Minibinder variants against a DUF3846 domain-containing protein

Target, a DUF3846 domain-containing protein from unclassified Fibrobacter: MKIKAFLIDVIGGNSRVVEIENKLEDYYRELHCELIDIQSRKVGKKVFDIICDDEGLMKEDNKISAIDNLGAPMFVGNLLVVNCKDGVETGLEDDEIEYVRERVQKLCTRNFPEGYEMLTQVEYC

Starting minibinder: KLFPSIESAIEMVFSVLAFYKERAGDDRSFEFLIKTSSEEDLEDLKEVAKELDGDPDIKASLEYEKDNKGDYNIKLFAELK

Backbone model:
Amino acid sequence: MKIKAFLIDVIGGNSRVVEIENKLEDYYRELHCELIDIQSRKVGKKVFDIICDDEGLMKEDNKISAIDNLGAPMFVGNLLVVNCKDGVETGLEDDEIEYVRERVQKLCTRNFPEGYEMLTQVEYC
Amino acid sequence: KLFPSIESAIEMVFSVLAFYKERAGDDRSFEFLIKTSSEEDLEDLKEVAKELDGDPDIKASLEYEKDNKGDYNIKLFAELK
Repeated sequence: MKIKAFLIDVIGGNSRVVEIENKLEDYYRELHCELIDIQSRKVGKKVFDIICDDEGLMKEDNKISAIDNLGAPMFVGNLLVVNCKDGVETGLEDDEIEYVRERVQKLCTRNFPEGYEMLTQVEYC
Repeated sequence: KLFPSIESAIEMVFSVLAFYKERAGDDRSFEFLIKTSSEEDLEDLKEVAKELDGDPDIKASLEYEKDNKGDYNIKLFAELK
């Protein structure tokens, strides 16, 4: 069963909606990792589940992928943003996709002049 | 609205630069894009760029333009030496 997730892609620089199956192999592929973590966070005023590389901070070339309302780094490396209903990760609805898309900040570098995007307004629940 | 205040945007600039300064990766040159309708915010960001450029480990500058909606579209450049 495929669900819609919002991928924060700090490797390719093209954050976008992806359709994935709710299973580990799809998470590993999109996150470029072998061990994931799932954290509930507020993004703005809405709560989402964020799927990330559990070992992300140990990788020196990972980029900041999420910041809080004070601008402090919260996550590094690629992220999958999904909904959570009744304790189960579910797909994003169109209004949730647009809500997340409105809360990314572009950061351009010499190696990525088109920019990659960080998720903003991320807070603990 | 990406940031609840200009202070949050400024803190983001310093926090991001501090993070990458401590890491071994190749990301050493940044362009922060900030939009505001406030002249006071623009002047604050000019001071931030000036403060950053005063650090011997950082080269920084700021460009901006005002769009037809009255918003300043600001680019803050910073390079970690």

All structures and binding effects here are computed rather than measured, and would need confirming by experiment.

1. Relative to the starting design, our first running best, I34F makes the predicted interaction neither noticeably stronger nor weaker. Position 34 lies on the binder's first strand, and in this model neither isoleucine nor phenylalanine keeps a steady hold on the target. The larger side chain seems to have nothing to work with, and the edit is not kept.

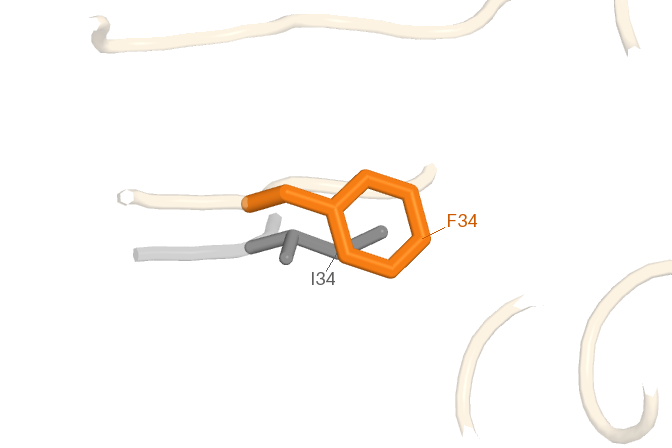
I34F, with the old side chain gray and the new one orange; target residues are blue in the close-ups, though none is near enough to appear here. Dashes in these pictures mark polar contacts in a single prediction; some don't hold up in repeat predictions, and the text doesn't count them.

2. Y20W is predicted to be a strongly affinity-reducing change. Tyr20, on the binder's first helix, lies against target Lys63 and Ile64 and hydrogen-bonds to the Ile64 backbone and to target Tyr116. With tryptophan, the binder cannot be placed reliably. The bulkier indole probably fits poorly, and it has no hydroxyl to offer those partners. Tyr20 stays.

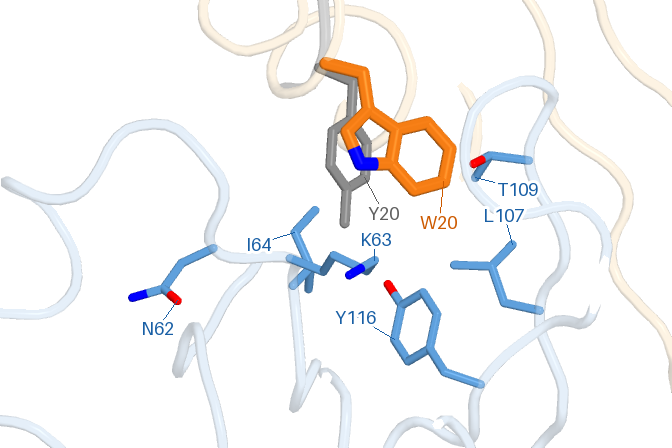
Y20W among target residues including Lys63, Ile64 and Tyr116.

3. The computed affinity of the F19Y variant, set against the running best, comes out about even. Phe19, on the same helix, rests on target Ile64, Pro73 and Val76. Tyrosine keeps Ile64 and Val76, loses Pro73 and adds a hydrogen bond to the backbone of target Asn62. It looks like an even trade of packing for a polar contact, and Phe19 is retained.

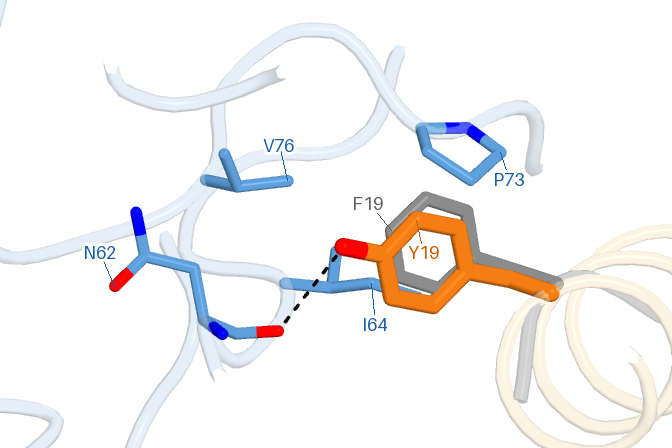
F19Y beside target Asn62, Ile64, Pro73 and Val76.

4. With P4S and R23L together, predicted binding improves greatly over the running best. Both sit in binder loops. Pro4 only grazes target Asn69, whereas Ser4 hydrogen-bonds to its backbone, plausibly because serine has the amide hydrogen and hydroxyl that proline lacks. Binder Arg23 leans on target Glu60 and bonds to the backbone of Lys59 and Glu60; Leu23 instead makes a main-chain hydrogen bond with target Asp61. This variant cannot divide the credit between its edits, and both go forward in the new running best.

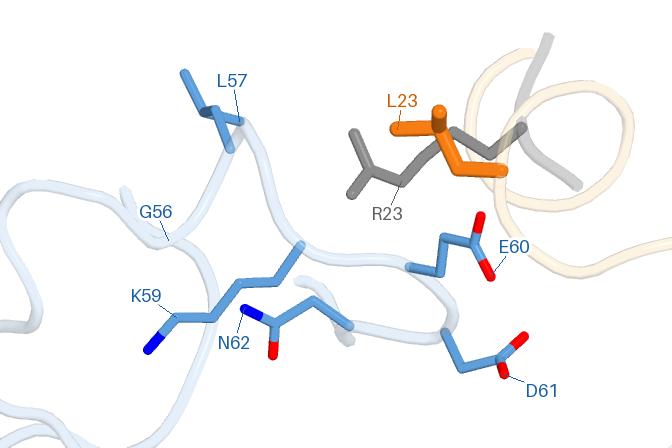
R23L next to the target stretch from Gly56 to Asn62.

5. Relative to the running best, F32Y with I34Q makes the modelled interaction far weaker. Phe32, on the binder's first strand, nestles against target Gln105, Leu107 and Met118, and tyrosine retains only Gln105. Binder residue 34 just brushes Gln105 before and after. I suspect the added hydroxyl is unwelcome beside the nonpolar leucine and methionine, though I34Q may contribute. Neither edit is kept.

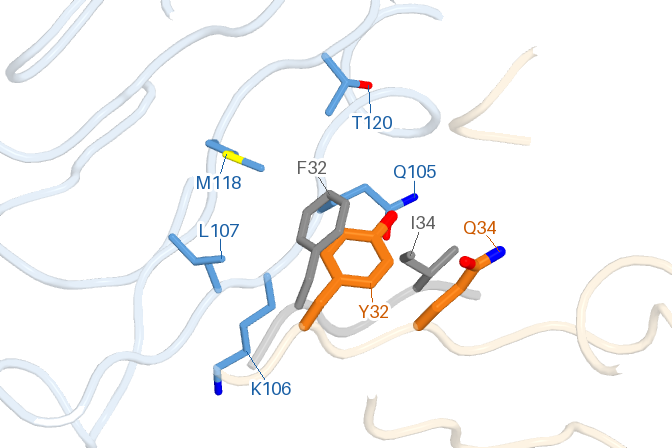
F32Y and I34Q near target Gln105, Leu107 and Met118.

6. I34F, now made alongside binder Ser4 and Leu23, is predicted to reduce affinity sharply. Ile34 makes only glancing contact with target Gln105, yet the phenylalanine variant yields no trustworthy model of the complex. So slight a contact does not explain so large a loss. The running best keeps Ile34.

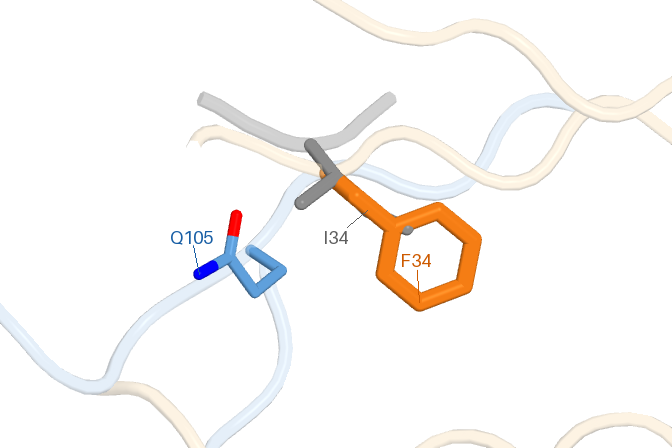
I34F near target Gln105, with the variant laid onto the earlier design's pose.

7. The predicted affinity of the D27Q variant comes out far behind the running best. Asp27, in the loop before the binder's first strand, hydrogen-bonds to target Thr109 and to the backbone of Arg110 and Asn111, while tucking against the latter two. The glutamine variant finds no convincing binding position. A short carboxylate is well suited to gathering hydrogen bonds from a loop, and a longer, neutral amide probably cannot match that geometry. Asp27 stays.

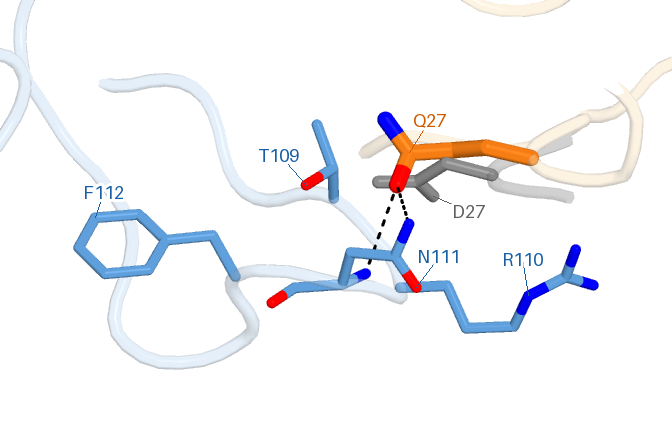
D27Q at the target loop from Thr109 to Phe112.

8. With F19V and K35H, computed binding deteriorates badly. In the running best, binder Phe19 covers target Asn62, Lys63, Ile64 and Val76, while Lys35, on the binder strand, scarcely reaches target Gln105. The variant's placement is too uncertain to read new contacts from. Losing the broad ring for a small residue that suits helices poorly is the likelier cause, but the edits are not tested separately. Both are dropped.

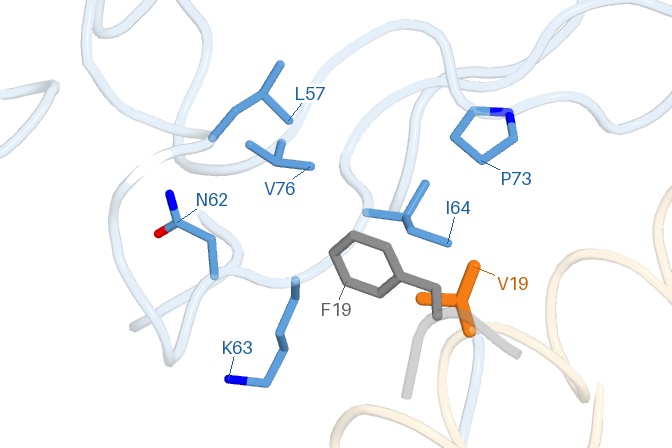
F19V among target residues including Asn62, Lys63, Ile64 and Val76.

9. Relative to the running best, Y20V with F30D makes the predicted interaction much weaker. Binder Tyr20 ties target Lys63 and Ile64 to Thr109 and Tyr116, and Phe30, on the binder strand, lies over target Leu107 and Thr109. No dependable complex emerges for the variant. Valine cannot supply tyrosine's reach or hydroxyl, and aspartate would put a charge beside a leucine, so either edit could be responsible. Neither goes forward.

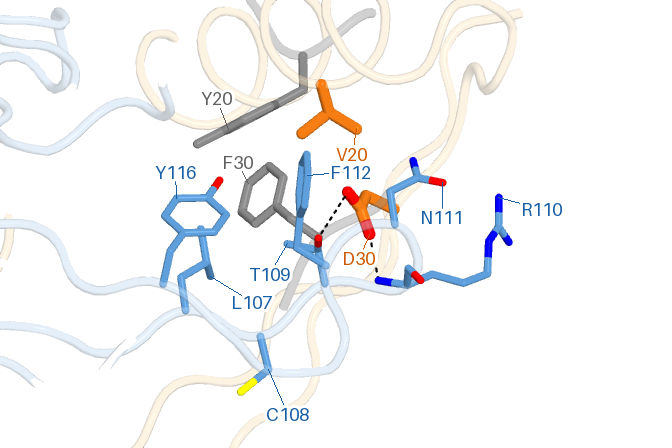
Y20V and F30D with target Leu107 through Phe112 and Tyr116.

10. K1H with F32L is, by prediction, a strongly affinity-reducing change. Lys1, at the binder's N terminus, hardly meets target Gln121, whereas binder Phe32 sits on target Gln105, Leu107 and Met118. The variant has no well-defined bound arrangement. If F32L is the cause, as the old contacts suggest, hydrophobicity alone is not enough and the flat ring matters. The running best is unchanged.

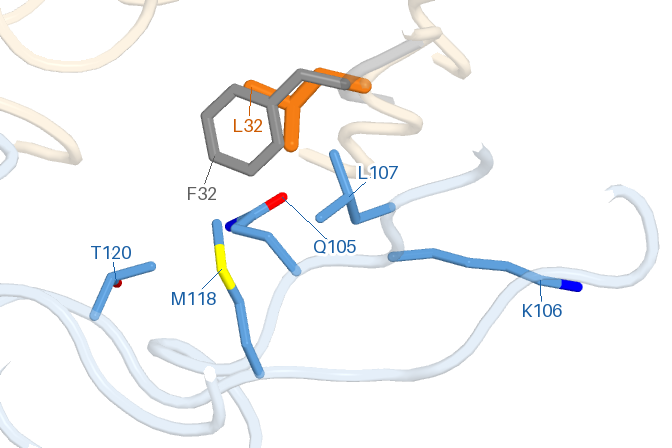
F32L facing target Gln105, Leu107 and Met118.

11. The modelled affinity of the variant carrying L2T and F32A comes out far behind. Leu2, in the binder's opening loop, touches target Gln105 and Thr120, next to the patch under binder Phe32. Both edits strip nonpolar surface from this corner of the interface, which may be why the variant cannot be positioned with any assurance. Their shares of the loss are unknown, and both are discarded.

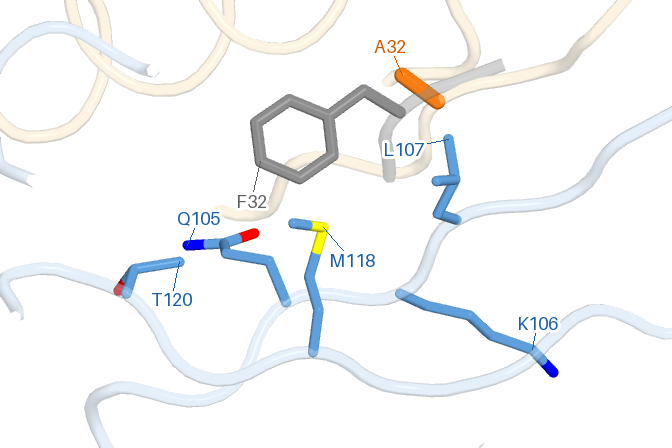
F32A near target Gln105, Leu107, Met118 and Thr120.

12. With L23R and F30V, predicted binding improves on the running best. Restoring binder Arg23 gives up the main-chain bond to target Asp61 and leaves only light contact with Leu57, Lys59 and Glu60. Binder Val30 keeps target Leu107 but lets go of Thr109. Nearby, binder Gly25, Ser29 and Leu33 gain hydrogen bonds to target Asn111, Arg110 and Gln105 respectively, while the binder's N terminus loses some contacts. Valine favors strands and may help this one settle along the target, although its effect is not isolated. Both edits enter the new running best.

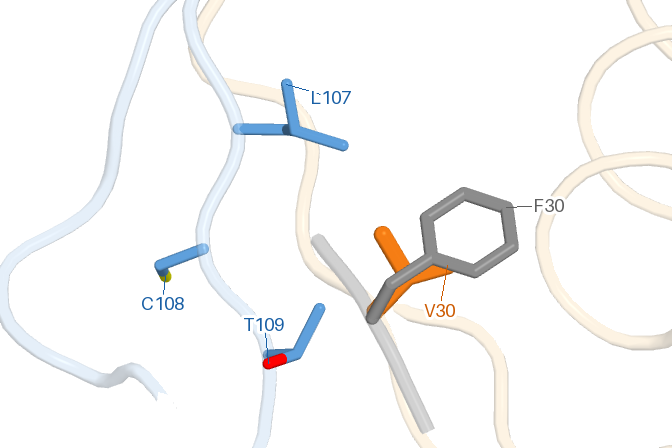
F30V against target Leu107, Cys108 and Thr109.

13. Relative to the running best, E31Y leaves the expected strength of the interaction about the same. Binder residue 31 pairs with target Cys108 through a hydrogen bond between the two strands' backbones, and tyrosine makes it just as glutamate does. The side chain appears to matter little here, and Glu31 remains.

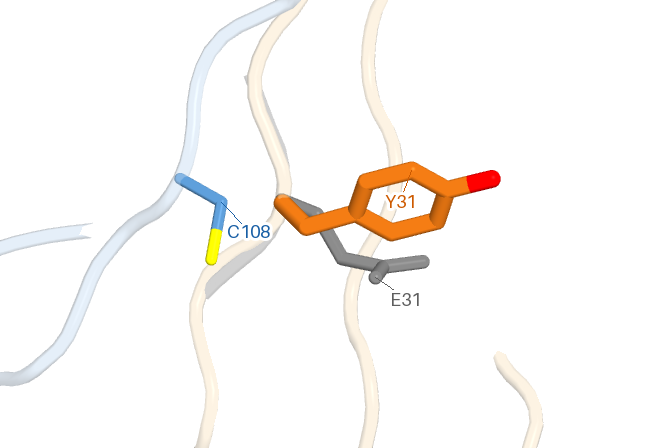
E31Y opposite target Cys108.

14. R23Y is computed to be an affinity-reducing change. Binder Arg23 skims target Leu57, Lys59 and Glu60, and tyrosine merely skims target Asp61, so the local contacts explain little. Farther off, binder Ser4 loses its bond to target Asn69, and binder Ser8 and Ser15 come away from target Leu70 and Pro73. The helix may shift, at a cost that a new bond from binder Ala24 to target Asn111 does not cover. Arg23 is kept.

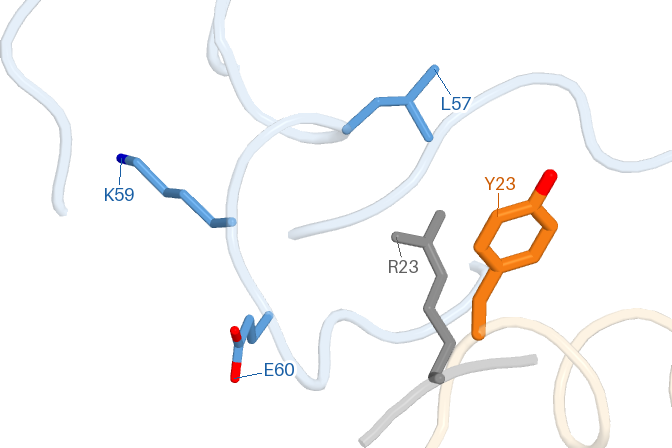
R23Y near target Leu57, Lys59 and Glu60.

15. The predicted affinity of the D27G variant, set against the running best, comes out far behind. Glycine keeps none of binder Asp27's hold on target Thr109, Arg110 and Asn111, and the hydrogen bonds recently gained by binder Gly25, Ser29 and Leu33 go too. The neighboring binder Asp26 steps in to bond with Thr109 and the Arg110 backbone, but it seems a poor substitute, perhaps because glycine also loosens the loop. The edit is rejected.

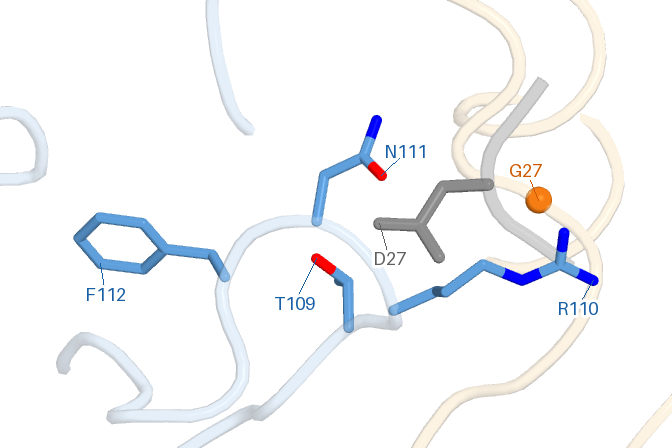
D27G beside target Thr109, Arg110, Asn111 and Phe112.

16. With I34F, made this time alongside binder Ser4, Arg23 and Val30, predicted binding improves. Where isoleucine only brushes target Gln105, the ring now rests against it. Binder Val30 also reaches target Thr109, binder Glu11 meets target Leu70, and binder Ser29 switches to a main-chain bond with target Arg110. The same edit is neutral in variant 1 and very costly in variant 6, so its value depends on the surrounding sequence, perhaps through how the strand is seated. This becomes the running best.

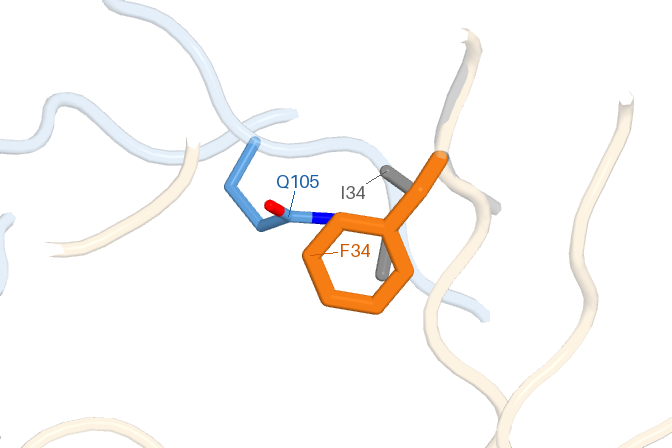
I34F beside target Gln105.

17. Relative to the running best, Y20F makes the modelled interaction weaker. The ring still lies against target Lys63 and Thr109 and now packs against target Tyr116, but the hydrogen bonds to Tyr116 and the target's Ile64 backbone are gone. Since only the hydroxyl is removed, this is good evidence that those bonds contribute. Binder Tyr20 stays.

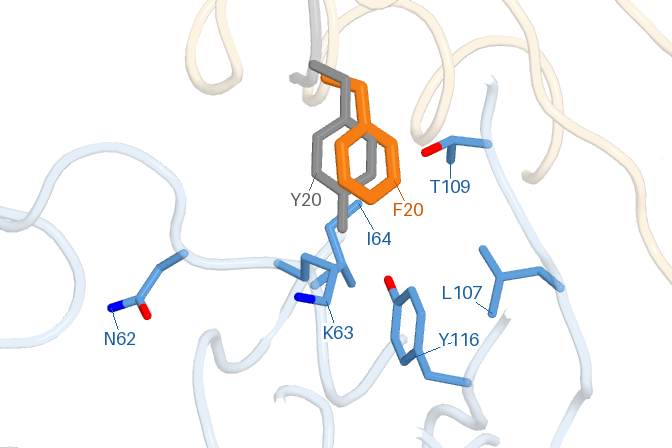
Y20F among target residues including Lys63, Ile64, Thr109 and Tyr116.

18. D26S with F32N is predicted to cut affinity severely. Asp26, in the binder loop, has only marginal contact with target Asn111, while binder Phe32 lies on target Gln105 and Leu107. The variant gives no reliable bound structure. A small polar amide is probably a poor replacement for the ring, in line with the other losses at position 32, though each of those also carries a second edit. Neither edit is retained.

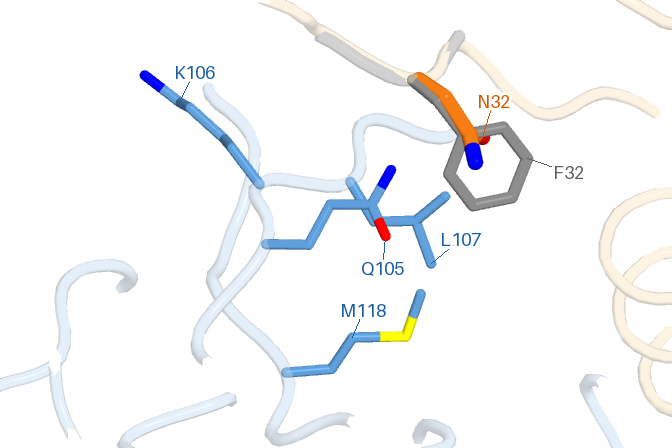
F32N facing target Gln105, Lys106, Leu107 and Met118.

19. The computed affinity of the variant with V16T and D27G comes out far behind the running best. On the binder helix, Thr16 touches target Ile64 as the similarly shaped valine does. Binder Gly27 again lets go of target Thr109, Arg110 and Asn111, and binder Val30 slips off Thr109. D27G alone causes a large loss in variant 15, so it is probably enough to account for this one. Both edits are dropped.

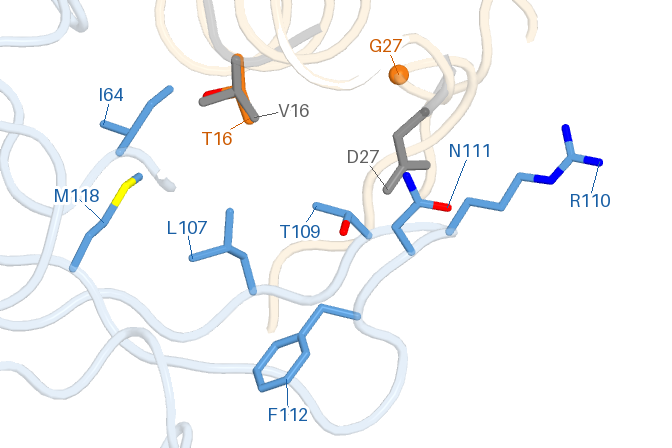
D27G and V16T with target residues including Ile64, Thr109, Arg110 and Asn111.

The best design overall is variant 16, which differs from the start by P4S, F30V and I34F. It is predicted to bind far better than the starting design, and its interface is modelled with confidence.

Final sequence: KLFSSIESAIEMVFSVLAFYKERAGDDRSVEFLFKTSSEEDLEDLKEVAKELDGDPDIKASLEYEKDNKGDYNIKLFAELK

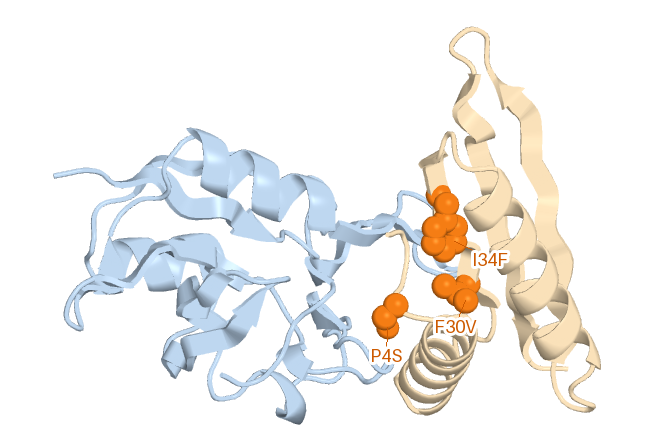
The whole final complex, with the target pale blue, the binder pale orange and the side chains that differ from the start as orange spheres.

The predictions favor a binder that meets this target with a helix, a strand and the loop between them. On the helix, they favor tyrosine at position 20, with its hydroxyl available to target Tyr116 and the Ile64 backbone, and an aromatic ring at 19, phenylalanine or tyrosine, over target Ile64 and Val76. Binder Met12 and Val16 add nonpolar packing. In the loop, they favor aspartate at 27 to hold target Thr109 through Asn111. Near the N terminus, binder Ser4 offers a hydrogen bond to target Asn69, although its benefit is seen only in a paired edit.

The binder strand pairs with the target's backbone from Lys106 to Arg110. Here the predictions favor phenylalanine at 32 over target Gln105 and Leu107, and a nonpolar residue such as valine at 30, while position 31 accepts glutamate or tyrosine. Phenylalanine at 34 helps only in the design that already has Ser4, Arg23 and Val30, so it needs checking in each new context. The predictions argue against enlarging binder Tyr20 or removing its hydroxyl, replacing Asp27 with glutamine or glycine, and putting tyrosine at 23. On the less direct evidence of paired edits, they also disfavor a small side chain at 19, a negative charge at 30, and anything smaller or more polar than phenylalanine at 32.